# Designing a minibinder against an M20/M25/M40 family metallo-hydrolase

The target is an M20/M25/M40 family metallo-hydrolase from the Terrabacteria group.

Target sequence: MTLDELYCDLHSHPELSFEETRTAAIAAEELRAAGFGVIEGIGTTRVVGVLRNGSGPTVLLRADMDALPVVEATGLAYASTTSGVMHACGHDVHVACLIGATRELAATRAEWSGTVVAVFQPAEEV

Starting binder: QLRRIRLTIELRRRDGGSIRVTFDIIGPDDESRAVRAAERYIRRAAETIARLLDARVTIRRVR

Computed backbone of the complex, before any changes:
Amino acid sequence: MTLDELYCDLHSHPELSFEETRTAAIAAEELRAAGFGVIEGIGTTRVVGVLRNGSGPTVLLRADMDALPVVEATGLAYASTTSGVMHACGHDVHVACLIGATRELAATRAEWSGTVVAVFQPAEEV
Amino acid sequence: QLRRIRLTIELRRRDGGSIRVTFDIIGPDDESRAVRAAERYIRRAAETIARLLDARVTIRRVR
């Protein structure tokens, strides 16, 4: 899945706080595919991935997953298919950016060392 | 010991709409190769999404 396809999929399937099960599953799948060790379902929907790449610092990255109770009237081809719910604060961008970054970090292990912790966080809006 | 590097990513679309998200990169300092790689690849991903949205992207470090 290209990053473009991922963004459109996330935008068209927004999920409210603590209901981000689909987004969390996608994040977990993408992290595992990149070679992260993954723990899902921490608390409610939180996903944590760990990529160990030799000695060095631990670096933590975080993206929010939740959407808002807002009717989308944008007319976009990838507009929300969930009535009354939209990524109006850009958390679909947040998630897509973190997934893109984790792919590149996993592909460039020769350029850095340490441990990357990626967190997909539920419920930022509440 | 730990530092927070905050990136503000703003996507401004041609229709005048904008999206602003904030990434925190948390680590021991902003000089490690791991921190620099994380920042580089967050920026690259944001630029890719900006092109999809036909938007101008501004990415700034903030304190």

All structures here are computed, and each effect on binding is a prediction drawn from the modelled interface, not a measurement.

## I26M + R33Y + A37Y

What do a strand methionine and two helix tyrosines do for the binder? They are predicted to diminish binding sharply. M26 keeps the backbone hydrogen bond to target L60, Y33 replaces arginine against target W112, and Y37 adds a hydrogen bond to target E111. These contacts do not explain the loss, and the starting design stays.

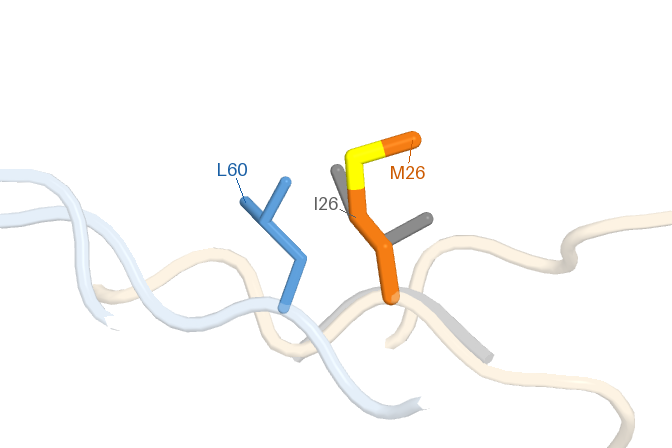
I26M beside target L60, with the old side chain gray, the new one orange and target residues blue. Dashes in these pictures mark polar contacts in a single prediction; only those that persist from model to model count as bonds in the text.

## T22I + I42L + L52F

How does a more hydrophobic set of side chains fare? It is predicted to boost binding. On the binder's helix, F52 keeps leucine's contacts with target D4, Y7 and C8, and its ring also reaches Y78. L42 settles against target A101, which isoleucine only grazed. On the strand, I22 preserves the backbone hydrogen bond to target H94. Fuller nonpolar packing is a plausible cause, though no mutation can take sole credit. All three carry forward in the best design so far.

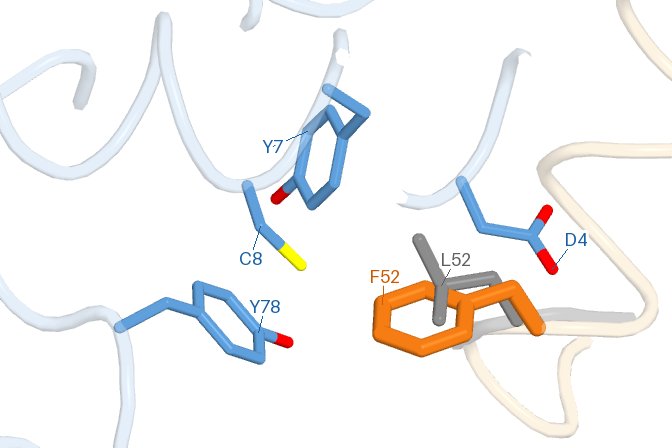
L52F with target D4, Y7, C8 and Y78.

## V21A + Y41N

Can the binder manage with two smaller side chains? This version is expected to be a much weaker binder. A21 still touches target H94, but N41 retains only target A101 and E104, giving up tyrosine's packing on L105 and T108 and its hydrogen bond to T108. Binder F23 and I49 also lose contacts. Thinner packing probably hurts, with the blame undivided between strand and helix.

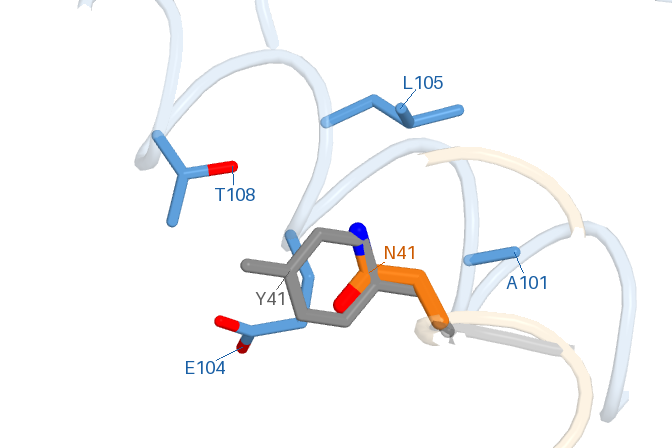
Y41N with target A101, E104, L105 and T108.

## I25L + S32T + L42F

What about a ring at position 42, alongside two conservative swaps? The combination is predicted to bind worse. L25 still meets target L61, T32 rests on target P57, and F42 spreads across target C97, L98 and A101. However, binder Y41 loses its hydrogen bond to target T108. The ring may nudge the helix out of place, so touching more residues need not mean fitting better.

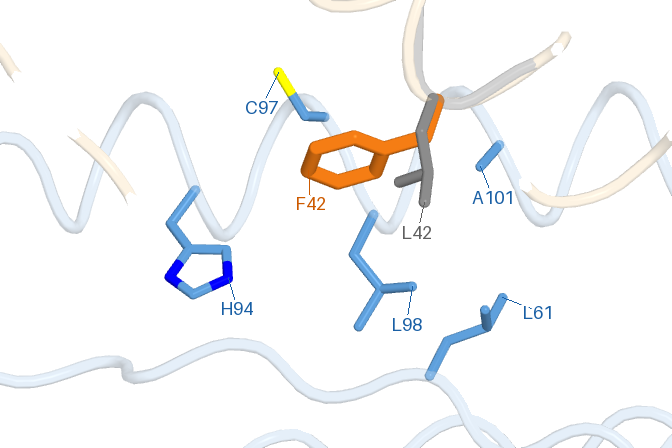
L42F with target L61, H94, C97, L98 and A101.

## L11I + V35I + L42A

And if position 42 shrinks while two others become isoleucine? This step is predicted to be damaging. A42 hardly reaches target A101, and binder Y41 again loses its hydrogen bond. I11 picks up target V93 as binder I19 lets go of it, while I35 stays on target V59. Alanine may underfill a space that phenylalanine overfills.

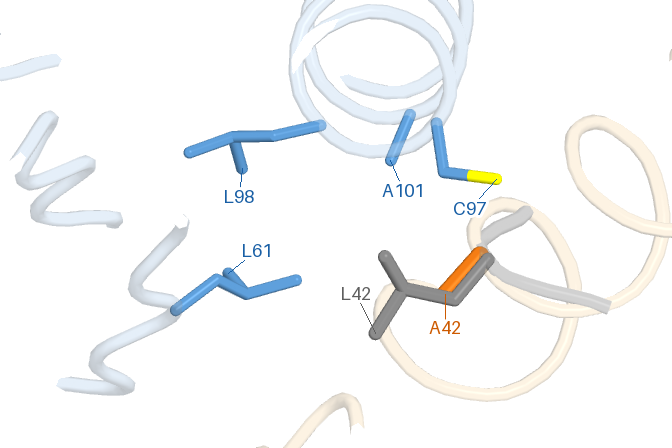
L42A with target L61, C97, L98 and A101.

## A34G + A45E

Will the binder's helix accept a glycine and a glutamate? The pair is predicted to diminish binding. E45 keeps alanine's contacts with target C97 and G100 and reaches L3, but brings a negative charge close to target E104. Position 34 has little contact before or after, although glycine tends to destabilize helices. Repulsion, a looser helix or both could be responsible.

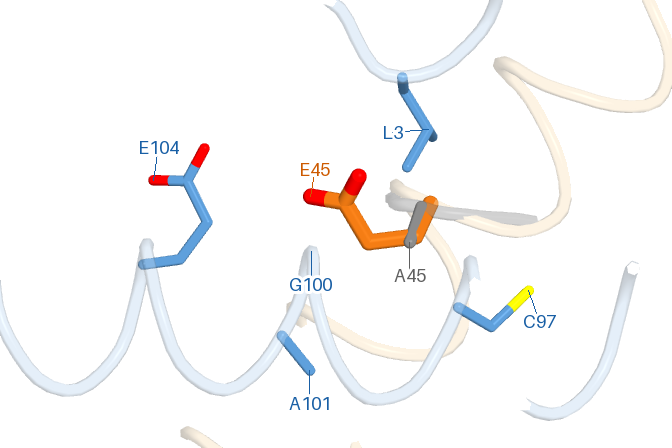
A45E with target L3, C97, G100, A101 and E104.

## F23A + A37K + L42F

Can a ring move from strand to helix, with a lysine added? The result is expected to be a weaker binder. F23 lay against target H94, C97 and L98, whereas A23 only brushes H94. F42 now touches all three, and K37 forms a salt bridge with target E111, but binder I22 loses its backbone hydrogen bond to target H94. Covering that patch from the helix seems a poor substitute for anchoring the strand.

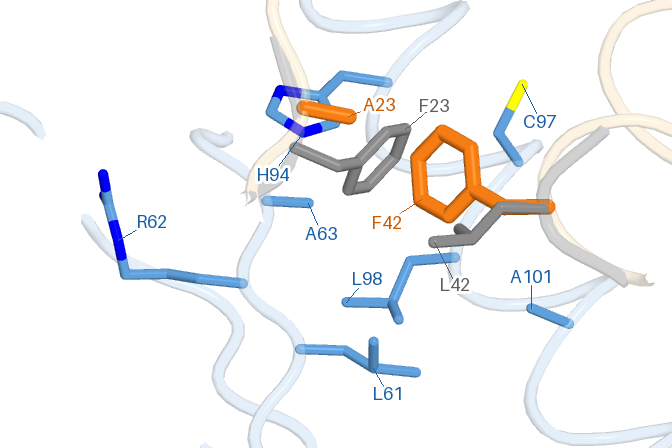
L42F and F23A with target residues including H94, C97, L98 and A101.

## I19M + F23Q + A37I

How does a polar position 23 do, together with two nonpolar swaps? The design is predicted to bind worse. Q23 trades phenylalanine's packing for hydrogen bonds to target H94 and the backbone of target R62. M19 stays on target V93, and I37 touches target E111 and W112, displacing or replacing binder R33 at the tryptophan. Buried polar groups must give up water, so the new bonds may not repay the lost ring.

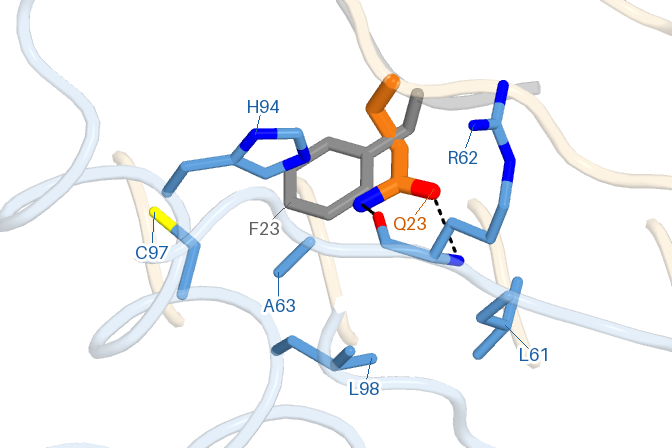
F23Q with target residues including R62, H94, C97 and L98.

## I25W + F52V

What happens when position 25 grows and position 52 shrinks? The change is predicted to be severely damaging. W25 spans target V59 and L61, while binder V35 and A38 lose their contacts with those same residues. The tryptophan may be wedging the binder's helix away. V52 also loses target C8, so both mutations could contribute.

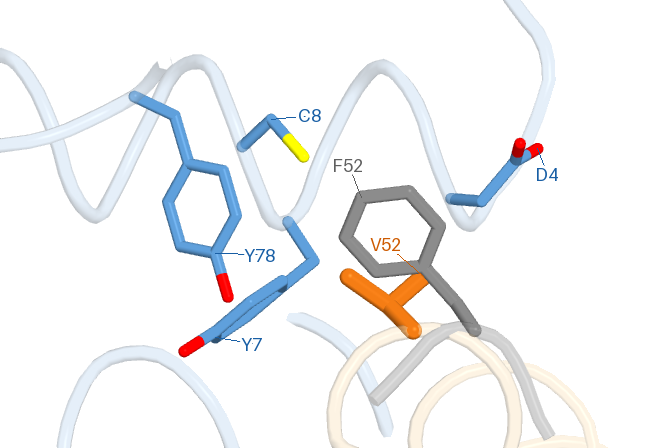
F52V with target D4, Y7, C8 and Y78.

## I25Y + R33E

Does tyrosine suit position 25, paired with a charge reversal at 33? This design is predicted to bind far worse. Like tryptophan, Y25 extends from target L61 to V59, and binder V35 loses V59. E33 still lies against target W112, though binder R4 now sits near the like-charged target R62. The repeated pattern suggests that position 25 has little room for a ring.

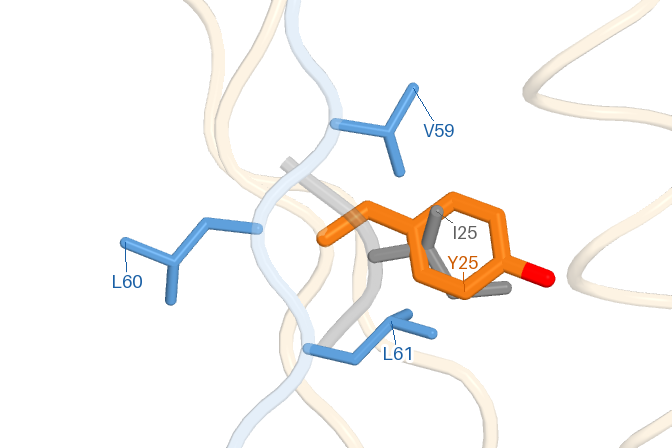
I25Y with target V59, L60 and L61.

## R20W + A45M + I49L

How do a strand tryptophan and two nonpolar helix swaps compare? They are predicted to be tolerated, with essentially no change. W20, like arginine, only skims target C89. M45 adds target L3 and A101, and L49 exchanges target A96 and C97 for L3 and Y7, while binder R44 loses its salt bridge to target E104. Since methionine is accommodated, glutamate's trouble at 45 was more likely charge than size. The best design so far is unchanged.

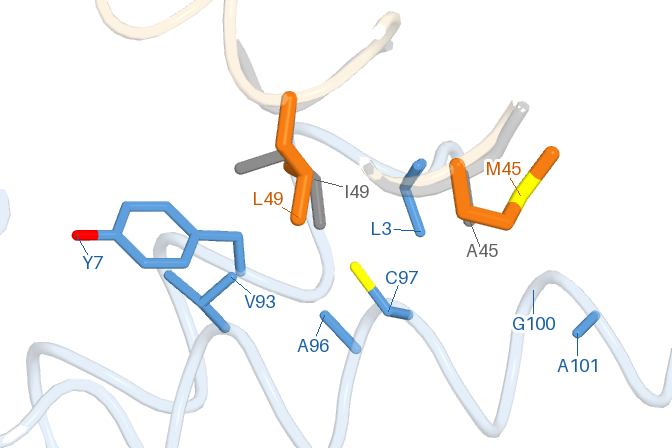
I49L and A45M with target residues including L3, Y7, V93, C97 and A101.

## F23M + L42F + F52Y

What if methionine takes position 23, with new rings at 42 and 52? Together they are predicted to diminish binding. M23 keeps target L98 but shifts from H94 and C97 toward L61 and R62, leaving F42 to cover the vacated surface. Y52 loses target Y78, perhaps because its hydroxyl fits poorly there. Every step containing F42 has fallen short, though always with other mutations present.

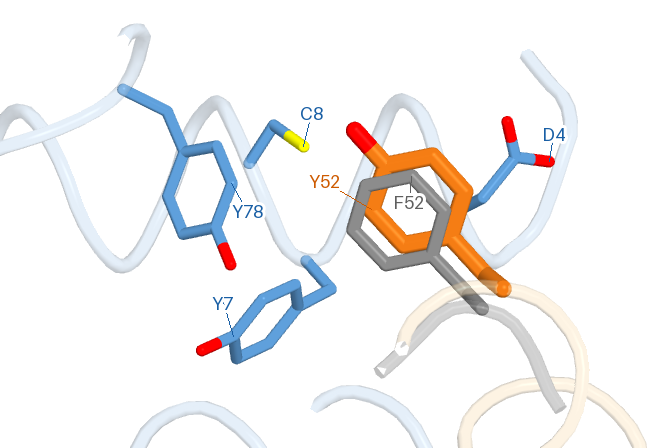
F52Y with target D4, Y7, C8 and Y78.

## I26F + V35I + A37V

Is there room to enlarge three nonpolar residues? The outcome is expected to be a weaker binder. F26 keeps both packing and backbone bonding with target L60, I35 remains on target V59, and V37 adds target L105 to its contact with W112. Nothing in these contacts accounts for the decline.

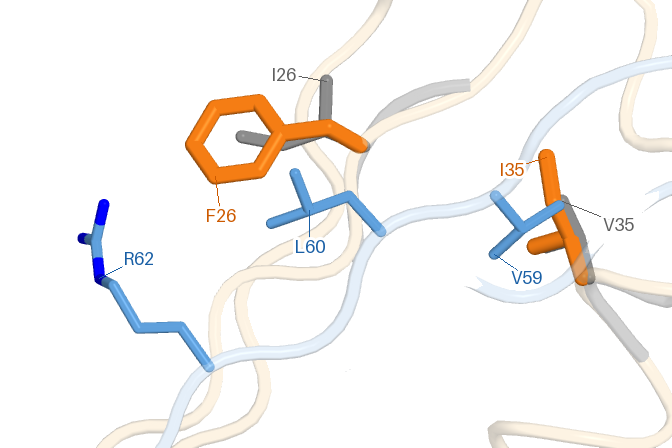
I26F and V35I with target V59, L60 and R62.

## V21I + G27S

What do two small additions along the binder's strand achieve? They are predicted to be advantageous. I21 keeps target H94 and extends to V93. Where glycine scarcely met target T58, S27 forms a hydrogen bond to its backbone and rests against target V59. Binder D29 also gains contact with target P57. The pair seems to secure the strand at two separate points, and both mutations join the best design so far.

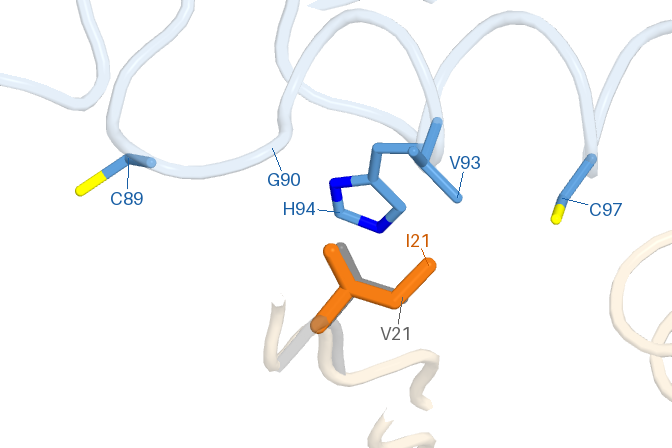
V21I with target C89, G90, V93, H94 and C97.

## D30V + R33S + Y41E

Can glutamate stand in for Y41, with changes at 30 and 33? Binding is predicted to stay about the same. E41 loses target L105 and T108 and sits near the like-charged E104, whose salt bridge to binder R44 disappears. In possible compensation, S33 hydrogen-bonds to the backbone of target S113, and binder R40 pairs with target E111. Position 30 stays clear of the target. Y41 thus appears replaceable in some settings, but these mutations are not kept.

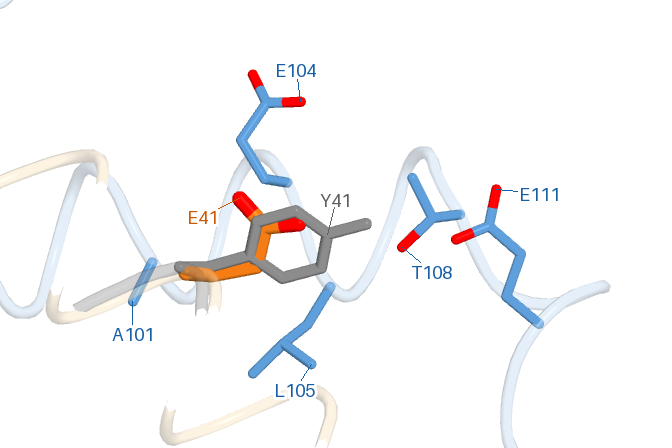
Y41E with target A101, E104, L105, T108 and E111.

## I19Q + Y41V + I49F

How does a ring at 49 fare with glutamine at 19 and valine at 41? The design is predicted to bind worse. Q19 largely leaves target V93, and V41 loses target T108. F49 adds target L3 and Y7, but its binder neighbors T48 and F52 lose target L3 and Y78, respectively. The ring may crowd them, although the other losses could matter as much.

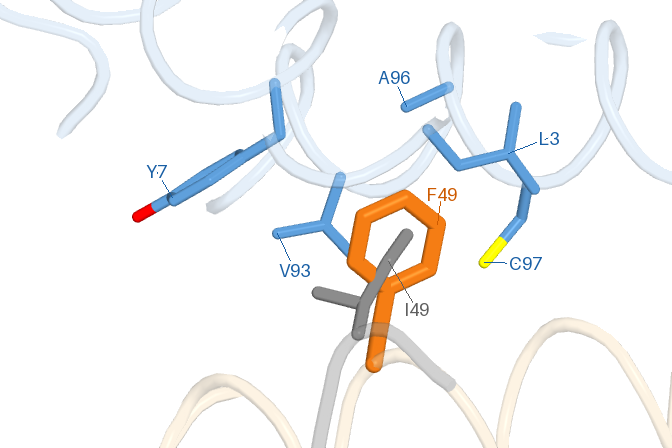
I49F with target L3, Y7, V93, A96 and C97.

## What the target wants from a binder

The best design overall carries V21I + T22I + G27S + I42L + L52F and is predicted to bind far better than the starting design.

Final binder: QLRRIRLTIELRRRDGGSIRIIFDIISPDDESRAVRAAERYLRRAAETIARFLDARVTIRRVR

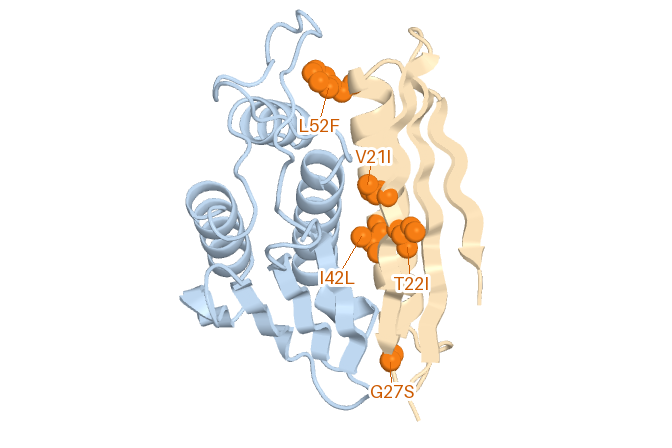
The whole final complex, with the target pale blue, the binder pale orange and side chains that differ from the start as orange spheres.

The predictions favor a strand and a helix that share a mostly nonpolar surface. On the binder's strand, that means I19 and I21 against target V93, F23 over target H94, C97 and L98, and a compact I25 on target L61. Binder I22, I26 and S27 fasten the strand through hydrogen bonds to target H94, L60 and T58.

On the binder's helix, they favor small residues at 34 and 37 near target W112, leucine at 42 against target L98 and A101, uncharged aliphatic residues at 45 and 49, and phenylalanine at 52 reaching target Y78. Binder Y41 and R44 engage target E104 and its surroundings, but appear more negotiable.

Because mutations came in groups, each preference is an inference. The predictions argue against rings at 25, 42 and 49, replacing F23, shrinking 21 or 42, and a negative charge at 45. Above all, they favor modest additions that fill a gap while leaving neighboring contacts in place.